Scientist: The target is a bacterial YCII-related domain-containing protein: MPTFITIGYGDEAGYRRLSDERKRAAHARDDELSASGARIGRAGDPIQVRNPDGAGVRVEPGPFLRSTLPIAGFAVIEAEDLDTAIERVSHTPCAMAHGVVEVWPLLP

The starting antibody Fv has a heavy chain (HC) and a light chain (LC), each numbered sequentially: VH: QVQLVQSGAEVKKPGSSVKVSCKASGGSFSDYTVSWVRQAPGQGLEYLGEVGLPFGFTNYNKKFKGRVTITADKSTSTAYMELSSLRSEDTAVYYCARDGSDDPDDNGAMSYWGQGTMVTVSS VL: DVVMTQSPLSLPVTLGQPASISCRSSQSLVDDDGDTFLNWFQQRPGQSPRRLIYKVSNRVSGVPDRFSGSGSGTDFTLKISRVEAEDVGVYYCMQFLELLLTFGQGTKLEIK

Here is the predicted structure of the unmutated complex.
Amino acid sequence: MPTFITIGYGDEAGYRRLSDERKRAAHARDDELSASGARIGRAGDPIQVRNPDGAGVRVEPGPFLRSTLPIAGFAVIEAEDLDTAIERVSHTPCAMAHGVVEVWPLLP
Amino acid sequence: QVQLVQSGAEVKKPGSSVKVSCKASGGSFSDYTVSWVRQAPGQGLEYLGEVGLPFGFTNYNKKFKGRVTITADKSTSTAYMELSSLRSEDTAVYYCARDGSDDPDDNGAMSYWGQGTMVTVSS
Amino acid sequence: DVVMTQSPLSLPVTLGQPASISCRSSQSLVDDDGDTFLNWFQQRPGQSPRRLIYKVSNRVSGVPDRFSGSGSGTDFTLKISRVEAEDVGVYYCMQFLELLLTFGQGTKLEIK
């Protein structure tokens, strides 16, 4: 079964604007995904690592990826195809709360 | 029933710091934004900032940038607000407030309020 | 930042008479779904604020029906149809469309 890596971008203001019913439904979707075997996690603080030519490790705090919304979390999900993966994440907190969920097929 | 209980009143000297706690009971804390608001004697409500427990993001009123730190501990259902480099103008009642509502149409913005914590800054 | 401006700032009212409080925002509080994100709060003397009205016109459970909210876009009104002694306090509008929430200056309602 194909694997997909998802990146959730959070909009805190958008989350606050959701009705309480929709907040609960969004979290219920995360619980359903987790119960079906998906691995879901919140994003910690990122660290950039560079070691050009193996000549020395340099570590910098902060994300390398630029986005208008901060990354809130990640998931690893298995789905029959991309359309199924999209449907599974379409009602999760980031998707519902005026944020974004990127769905990345993990290539063999 | 959600209830927010704040730490007790504090008397502080100028230049010091204060850390106020806000403990939630009677509901989930981890899915809701917690906000901090202050009110100087005889004055209006002034927003300090929030921590969004769903995503973990913080946002601060730029007036207080560099002096306010807001954190939360999900395991104890407790949020904290720390104000550093205290001045006499920081004398105020400090409130925490939590989002949430059982009404399906209600966004619940700042639905539940703590009792307030008086912080007095005097020499 | 969204600036919230209330008027009047002081509102003396005779018991049993109506009261009206205006709130104006520096920008529209309507989101892309057409909802408007303006709440009203009451703070009685010596108490924490409590939420009265959410999304312009919706009374919070337990708020008396003499309280009503109206308005759109940038202009909003809180009305009390017949003021009672327990209505004494300060009333605040608050926007929550933008991440940094902002309050109006407050309107102090007093019985004259």

Colleague: All structures and outcomes here are computed rather than measured, with changes in binding reflecting how a structure prediction model scores each variant's interface.

Scientist: The first trial makes two replacements in HC CDR3, S to D at position 101 and N to D at position 107. What happens?

Colleague: It scores below the start, which remains the running best. HC D101 adds a backbone hydrogen bond to target R24, but HC D107 and LC L97 both lose their hold on target R17. Loosening that arginine may be the cost.

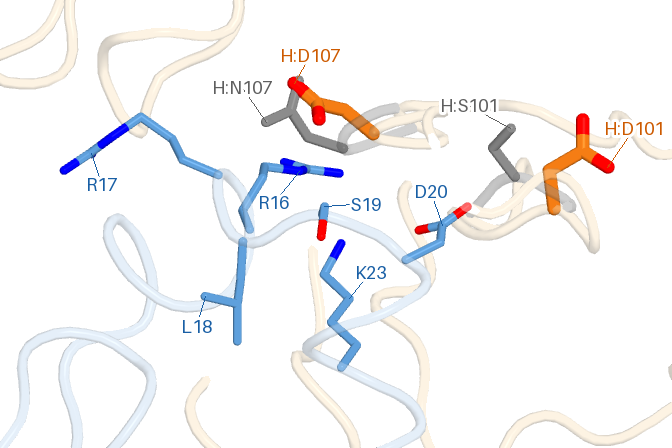
HC S to D at position 101 and N to D at position 107, with old side chains gray, new ones orange and target residues, including R17, D20 and K23, blue. In every panel, a dashed line is a polar contact in that particular model; the description keeps to bonds found in a majority of the models.

Scientist: What about F to V at position 55, in HC CDR2?

Colleague: The modelled interface deteriorates sharply. HC F55 nestles among target G10, D11, E12, Y15, A72, P93 and C94, whereas valine only grazes target R42. It is probably too small to fill that site.

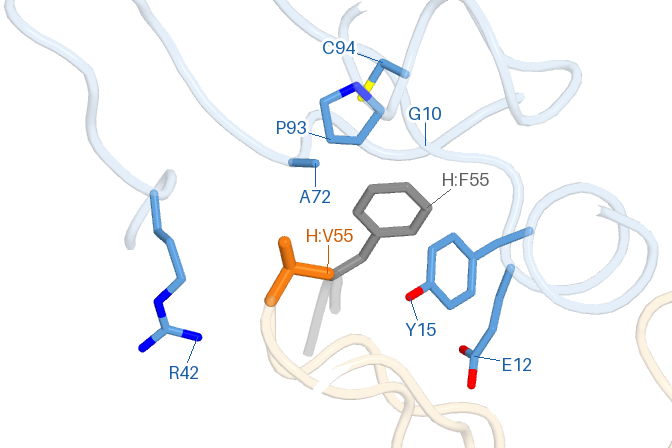
HC F to V at position 55, with target Y15, R42, A72 and P93.

Scientist: And F to Q at position 37 in LC CDR1, with F to E at position 96 in LC CDR3?

Colleague: That scores far below the running best. Originally LC F37 rests against target R17, and LC F96 brushes target R16 and R17. The variant cannot be placed reliably, so there are no new contacts to explain the drop.

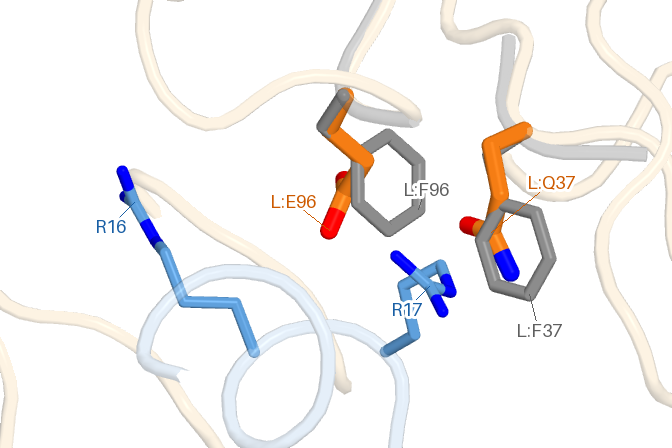
LC F to Q at position 37 and F to E at position 96, overlaid on the earlier design's pose beside target R16 and R17.

Scientist: How does P to T at position 54 in HC CDR2 fare?

Colleague: The modelled interface improves, making this the running best. Proline simply leans on target Y15. Threonine hydrogen-bonds to target Y15 and H27 and fits against both, as well as P93. Offering a hydroxyl and a methyl together seems to suit this partly polar patch.

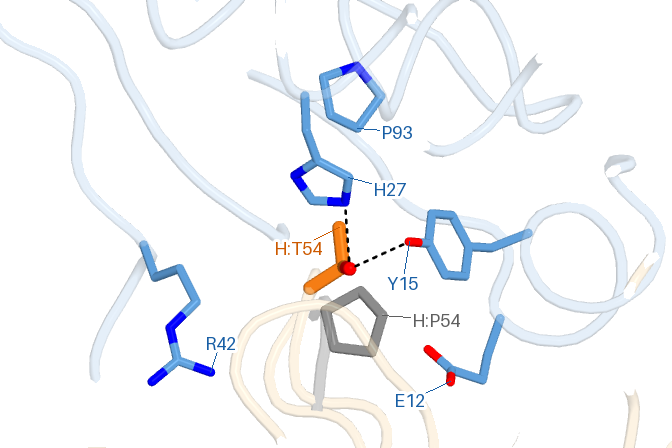
HC P to T at position 54, with target Y15, H27 and P93.

Scientist: What does G to Y at position 100 in HC CDR3 do?

Colleague: It scores about level and is not kept. Glycine skims target D20, and tyrosine merely skims target R24. Target D20 gains a hydrogen bond from HC Y32 but loses one with HC S101, so the changes may cancel.

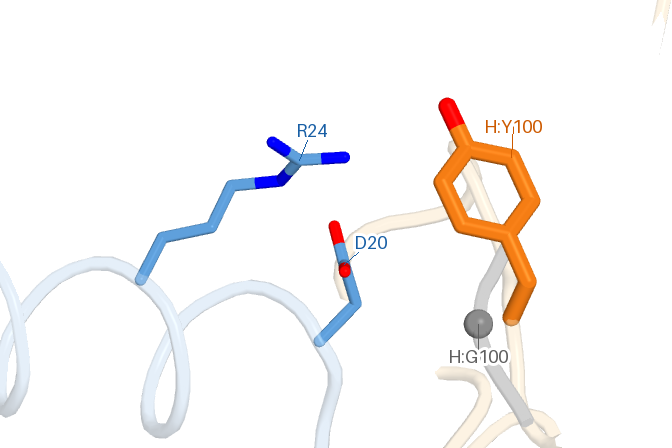
HC G to Y at position 100, with target D20 and R24.

Scientist: Suppose we combine HC L to Y at position 53, HC P to D at position 104 and LC F to Y at position 37?

Colleague: The combination scores below the running best. Both tyrosines preserve the earlier contacts. HC D104 gains a salt bridge to target R24 but sits near the negative target E21, while HC E50 approaches target E12. Repulsion may outweigh the new bridge, though no replacement is tested alone.

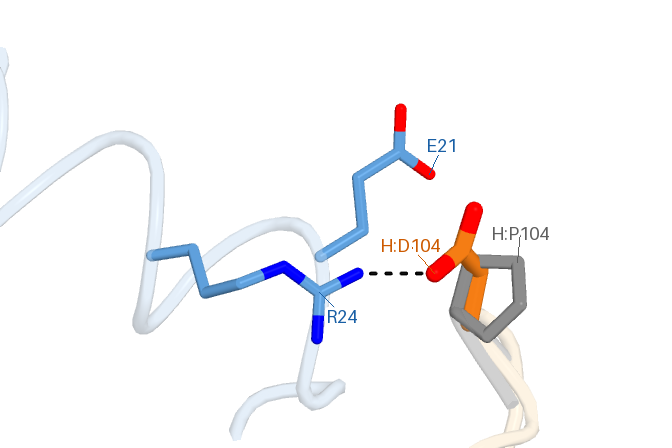
HC P to D at position 104, with target E21 and R24.

Scientist: What about F to A at position 57 in HC CDR2, with L to W at position 101 in LC CDR3?

Colleague: The modelled interface deteriorates. HC F57 covers target G10, P70, I71 and A72, a largely nonpolar patch that alanine abandons. LC W101 gains packing against target A13 and R16, apparently too little to compensate.

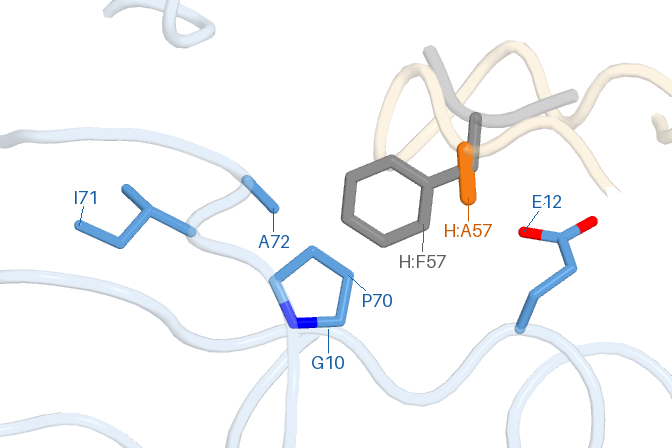
HC F to A at position 57, with target G10, P70, I71 and A72.

Scientist: And D to Q at position 99 in HC CDR3?

Colleague: It scores below the running best. Neutral glutamine gives up the salt bridge to target R16, which also loses its hydrogen bonds with HC S35 and Y47. The negative charge likely positions that arginine for its other partners.

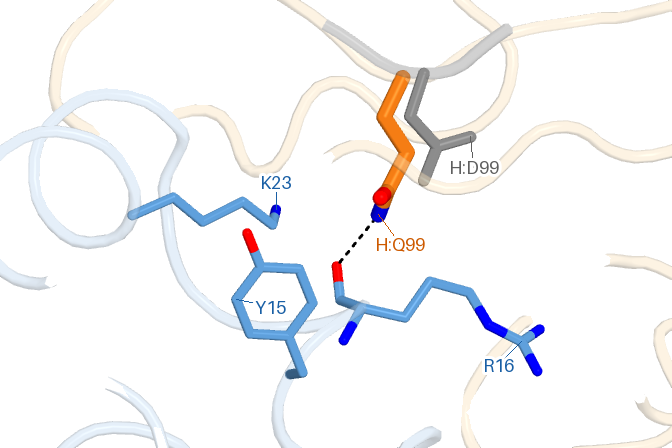
HC D to Q at position 99, with target Y15, R16 and K23.

Scientist: In the same loop, how do S to Y at position 101 and D to T at position 105 fare?

Colleague: Together they score below the running best. HC Y101 lies against target D20 and K23 and hydrogen-bonds to the latter, but serine's backbone bonds to target D20 and R24 disappear. HC position 105 stays peripheral. The bulky ring may shift the loop.

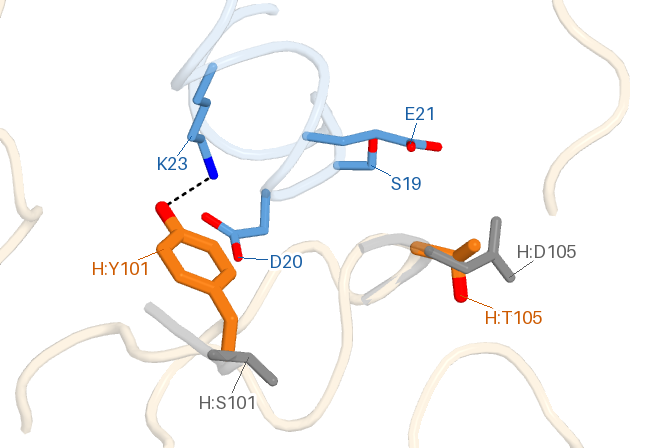
HC S to Y at position 101 and D to T at position 105, with target S19, D20 and K23.

Scientist: This trial combines D to H at position 31 in HC CDR1 with D to T at position 103 and A to V at position 109 in HC CDR3. The result?

Colleague: It scores above the running best, and all three carry forward. HC V109 reaches target R16, where alanine had no stable contact. HC H31 stays against target H27 without aspartate's hydrogen bonds, and HC position 103 still only brushes target D20. Added packing or reduced negative charge could help, but their contributions cannot be separated.

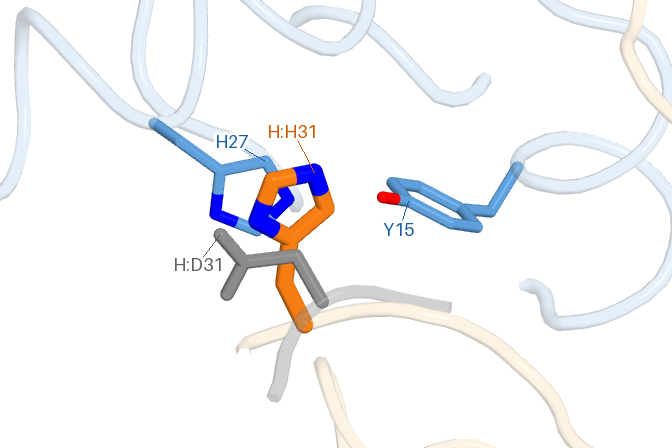
HC D to H at position 31, with target Y15 and H27.

Scientist: What follows from HC G to H at position 52, F to L at position 55 and D to K at position 106?

Colleague: The modelled interface deteriorates greatly. HC L55 leaves the phenylalanine's site for target H27 and R42. HC H52 engages target Y15 while HC T54 loses it, and HC K106 keeps the backbone bond to target D20. Losing the ring is a plausible cause, given the earlier valine result.

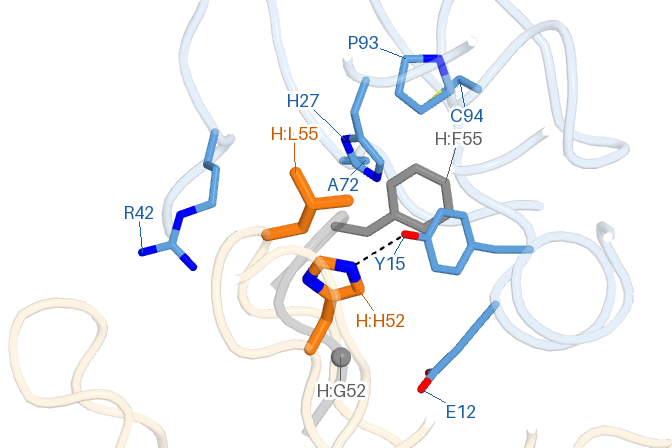
HC G to H at position 52 and F to L at position 55, with target Y15, H27 and R42.

Scientist: And HC F to R at position 55, HC P to K at position 104 and LC L to D at position 97?

Colleague: That scores far below the running best. Salt bridges form from HC R55 to target E12 and from LC D97 to target R17. However, most of the ring's packing vanishes, and HC K104 loses proline's backbone bonds to target D20 and E21. Charge pairing seems a poor substitute for that fit.

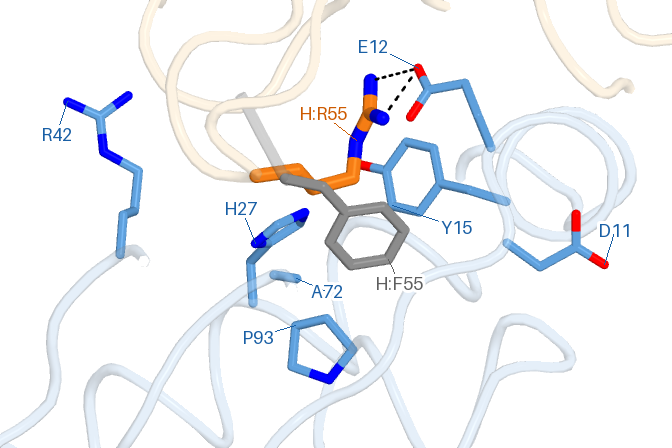
HC F to R at position 55, with target E12, Y15, A72 and P93.

Scientist: What about HC S to R at position 101 alone?

Colleague: The modelled interface deteriorates. Arginine lies along target D20 and R24, but the backbone bond to R24 goes. Target D20 also loses its bond with HC P104 and ends up near the negative HC D106. All three larger residues tried here appear in lower-scoring variants, suggesting that this loop prefers a small one.

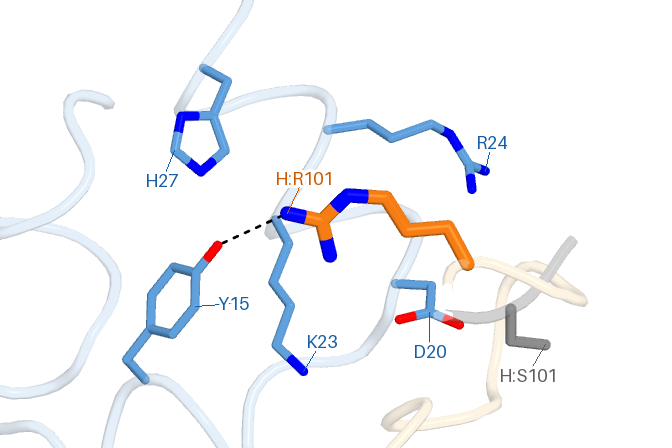
HC S to R at position 101, with target D20, K23 and R24.

Scientist: How about HC T to R at position 33, HC N to E at position 107 and LC D to W at position 31?

Colleague: The variant scores far below the running best. HC R33 pairs with target E12 but brings positive charge beside target R16, which loses its salt bridge to HC D99. HC E107 drops the hydrogen bonds to target R17, L18 and K23, and LC W31 trades a salt bridge with target R17 for packing. Disturbing both target arginines probably contributes.

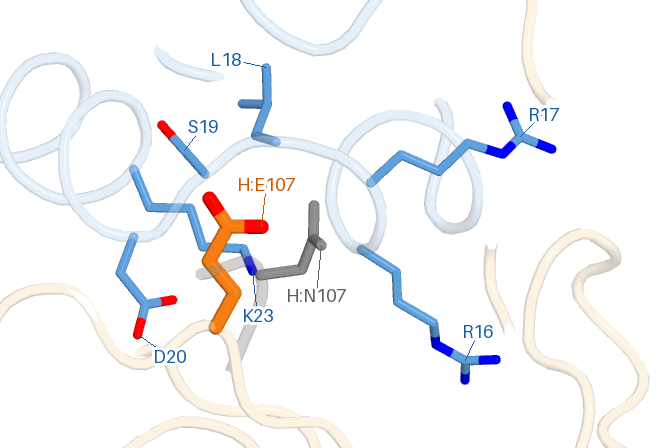
HC N to E at position 107, with target R17, L18 and K23.

Scientist: What happens with HC H to D at position 31, T to F at position 33 and T to Y at position 54?

Colleague: This scores below the running best. HC D31 gains a salt bridge to target R42, HC F33 meets target E12, Y15 and R16, and HC Y54 hydrogen-bonds to target D30 and R42 instead of Y15 and H27. Meanwhile, HC F55 and F57 lose some packing, so the new rings may crowd the existing ones.

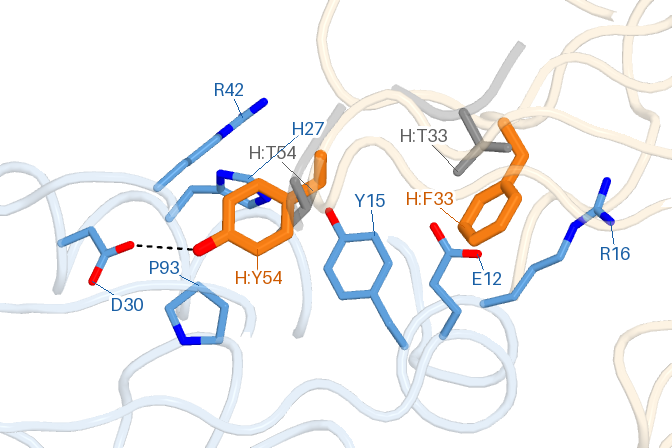
HC T to F at position 33 and T to Y at position 54, with target Y15, R16, H27 and D30.

Scientist: And Y to D at position 32 with T to V at position 33, both in HC CDR1?

Colleague: The modelled interface improves, and the pair joins the running best. HC V33 exchanges threonine's hydrogen bond to target E12 for packing against target Y15 and R16, and HC Y47 regains its bond to that arginine. HC position 32 has no stable target contact before or after. Compact nonpolar packing may explain the gain, though the aspartate could act indirectly.

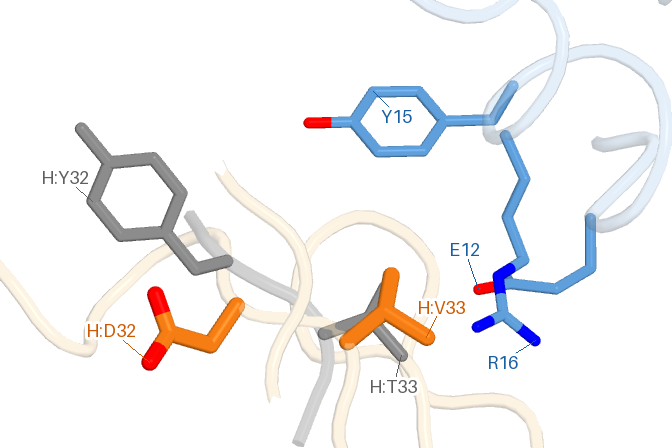
HC Y to D at position 32 and T to V at position 33, with target E12, Y15 and R16.

Scientist: What does D to T at position 33 in LC CDR1 do?

Colleague: The score is essentially unchanged, so the running best stands. Either side chain only grazes target H98, which suggests little depends on that contact.

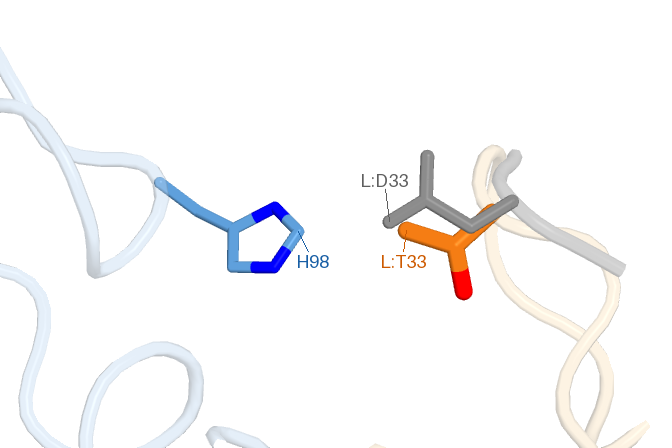
LC D to T at position 33, with target H98.

Scientist: Which design is best overall?

Colleague: The one carrying HC D to H at position 31, Y to D at position 32, T to V at position 33, P to T at position 54, D to T at position 103 and A to V at position 109. It scores far above the start, with a confidently predicted interface.

Its sequence is: VH: QVQLVQSGAEVKKPGSSVKVSCKASGGSFSHDVVSWVRQAPGQGLEYLGEVGLTFGFTNYNKKFKGRVTITADKSTSTAYMELSSLRSEDTAVYYCARDGSDTPDDNGVMSYWGQGTMVTVSS VL: DVVMTQSPLSLPVTLGQPASISCRSSQSLVDDDGDTFLNWFQQRPGQSPRRLIYKVSNRVSGVPDRFSGSGSGTDFTLKISRVEAEDVGVYYCMQFLELLLTFGQGTKLEIK

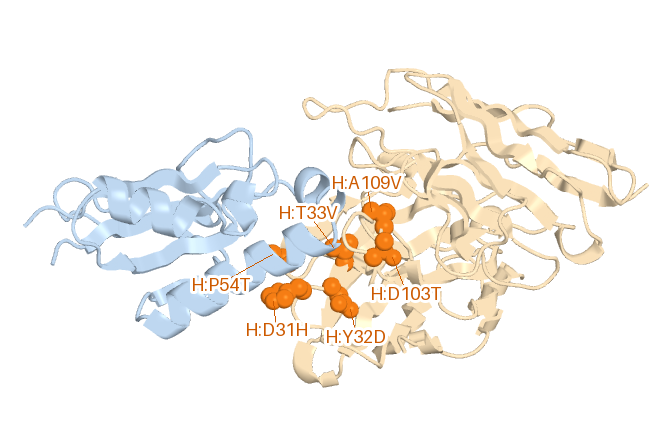
The whole final complex, with the target pale blue, the binder pale orange and side chains that differ from the start as orange spheres.

Scientist: So what does this target want from a binder?

Colleague: The predictions favor aromatic rings at HC positions 55 and 57, covering the target surface around G10, Y15, A72 and P93, with the clearest evidence for HC F55. Beside them, they favor a small hydrogen-bonding threonine at HC position 54.

Target R16 appears best served by the negative HC D99, hydrogen bonds from HC S35 and Y47, and compact valines at HC positions 33 and 109, although neither valine is tested alone. Target R17 sits against LC F37, F96 and L97, while HC N107 holds its backbone. A small HC S101 and a proline at HC position 104 seem to suit the loop running along target S19 to E21.

The predictions argue against removing those HC CDR2 rings, enlarging HC position 101, neutralizing HC D99 or placing like charges beside target R16 or E21. Several lower-scoring variants gain a salt bridge, so any new contact should be weighed against the packing and backbone bonds it displaces.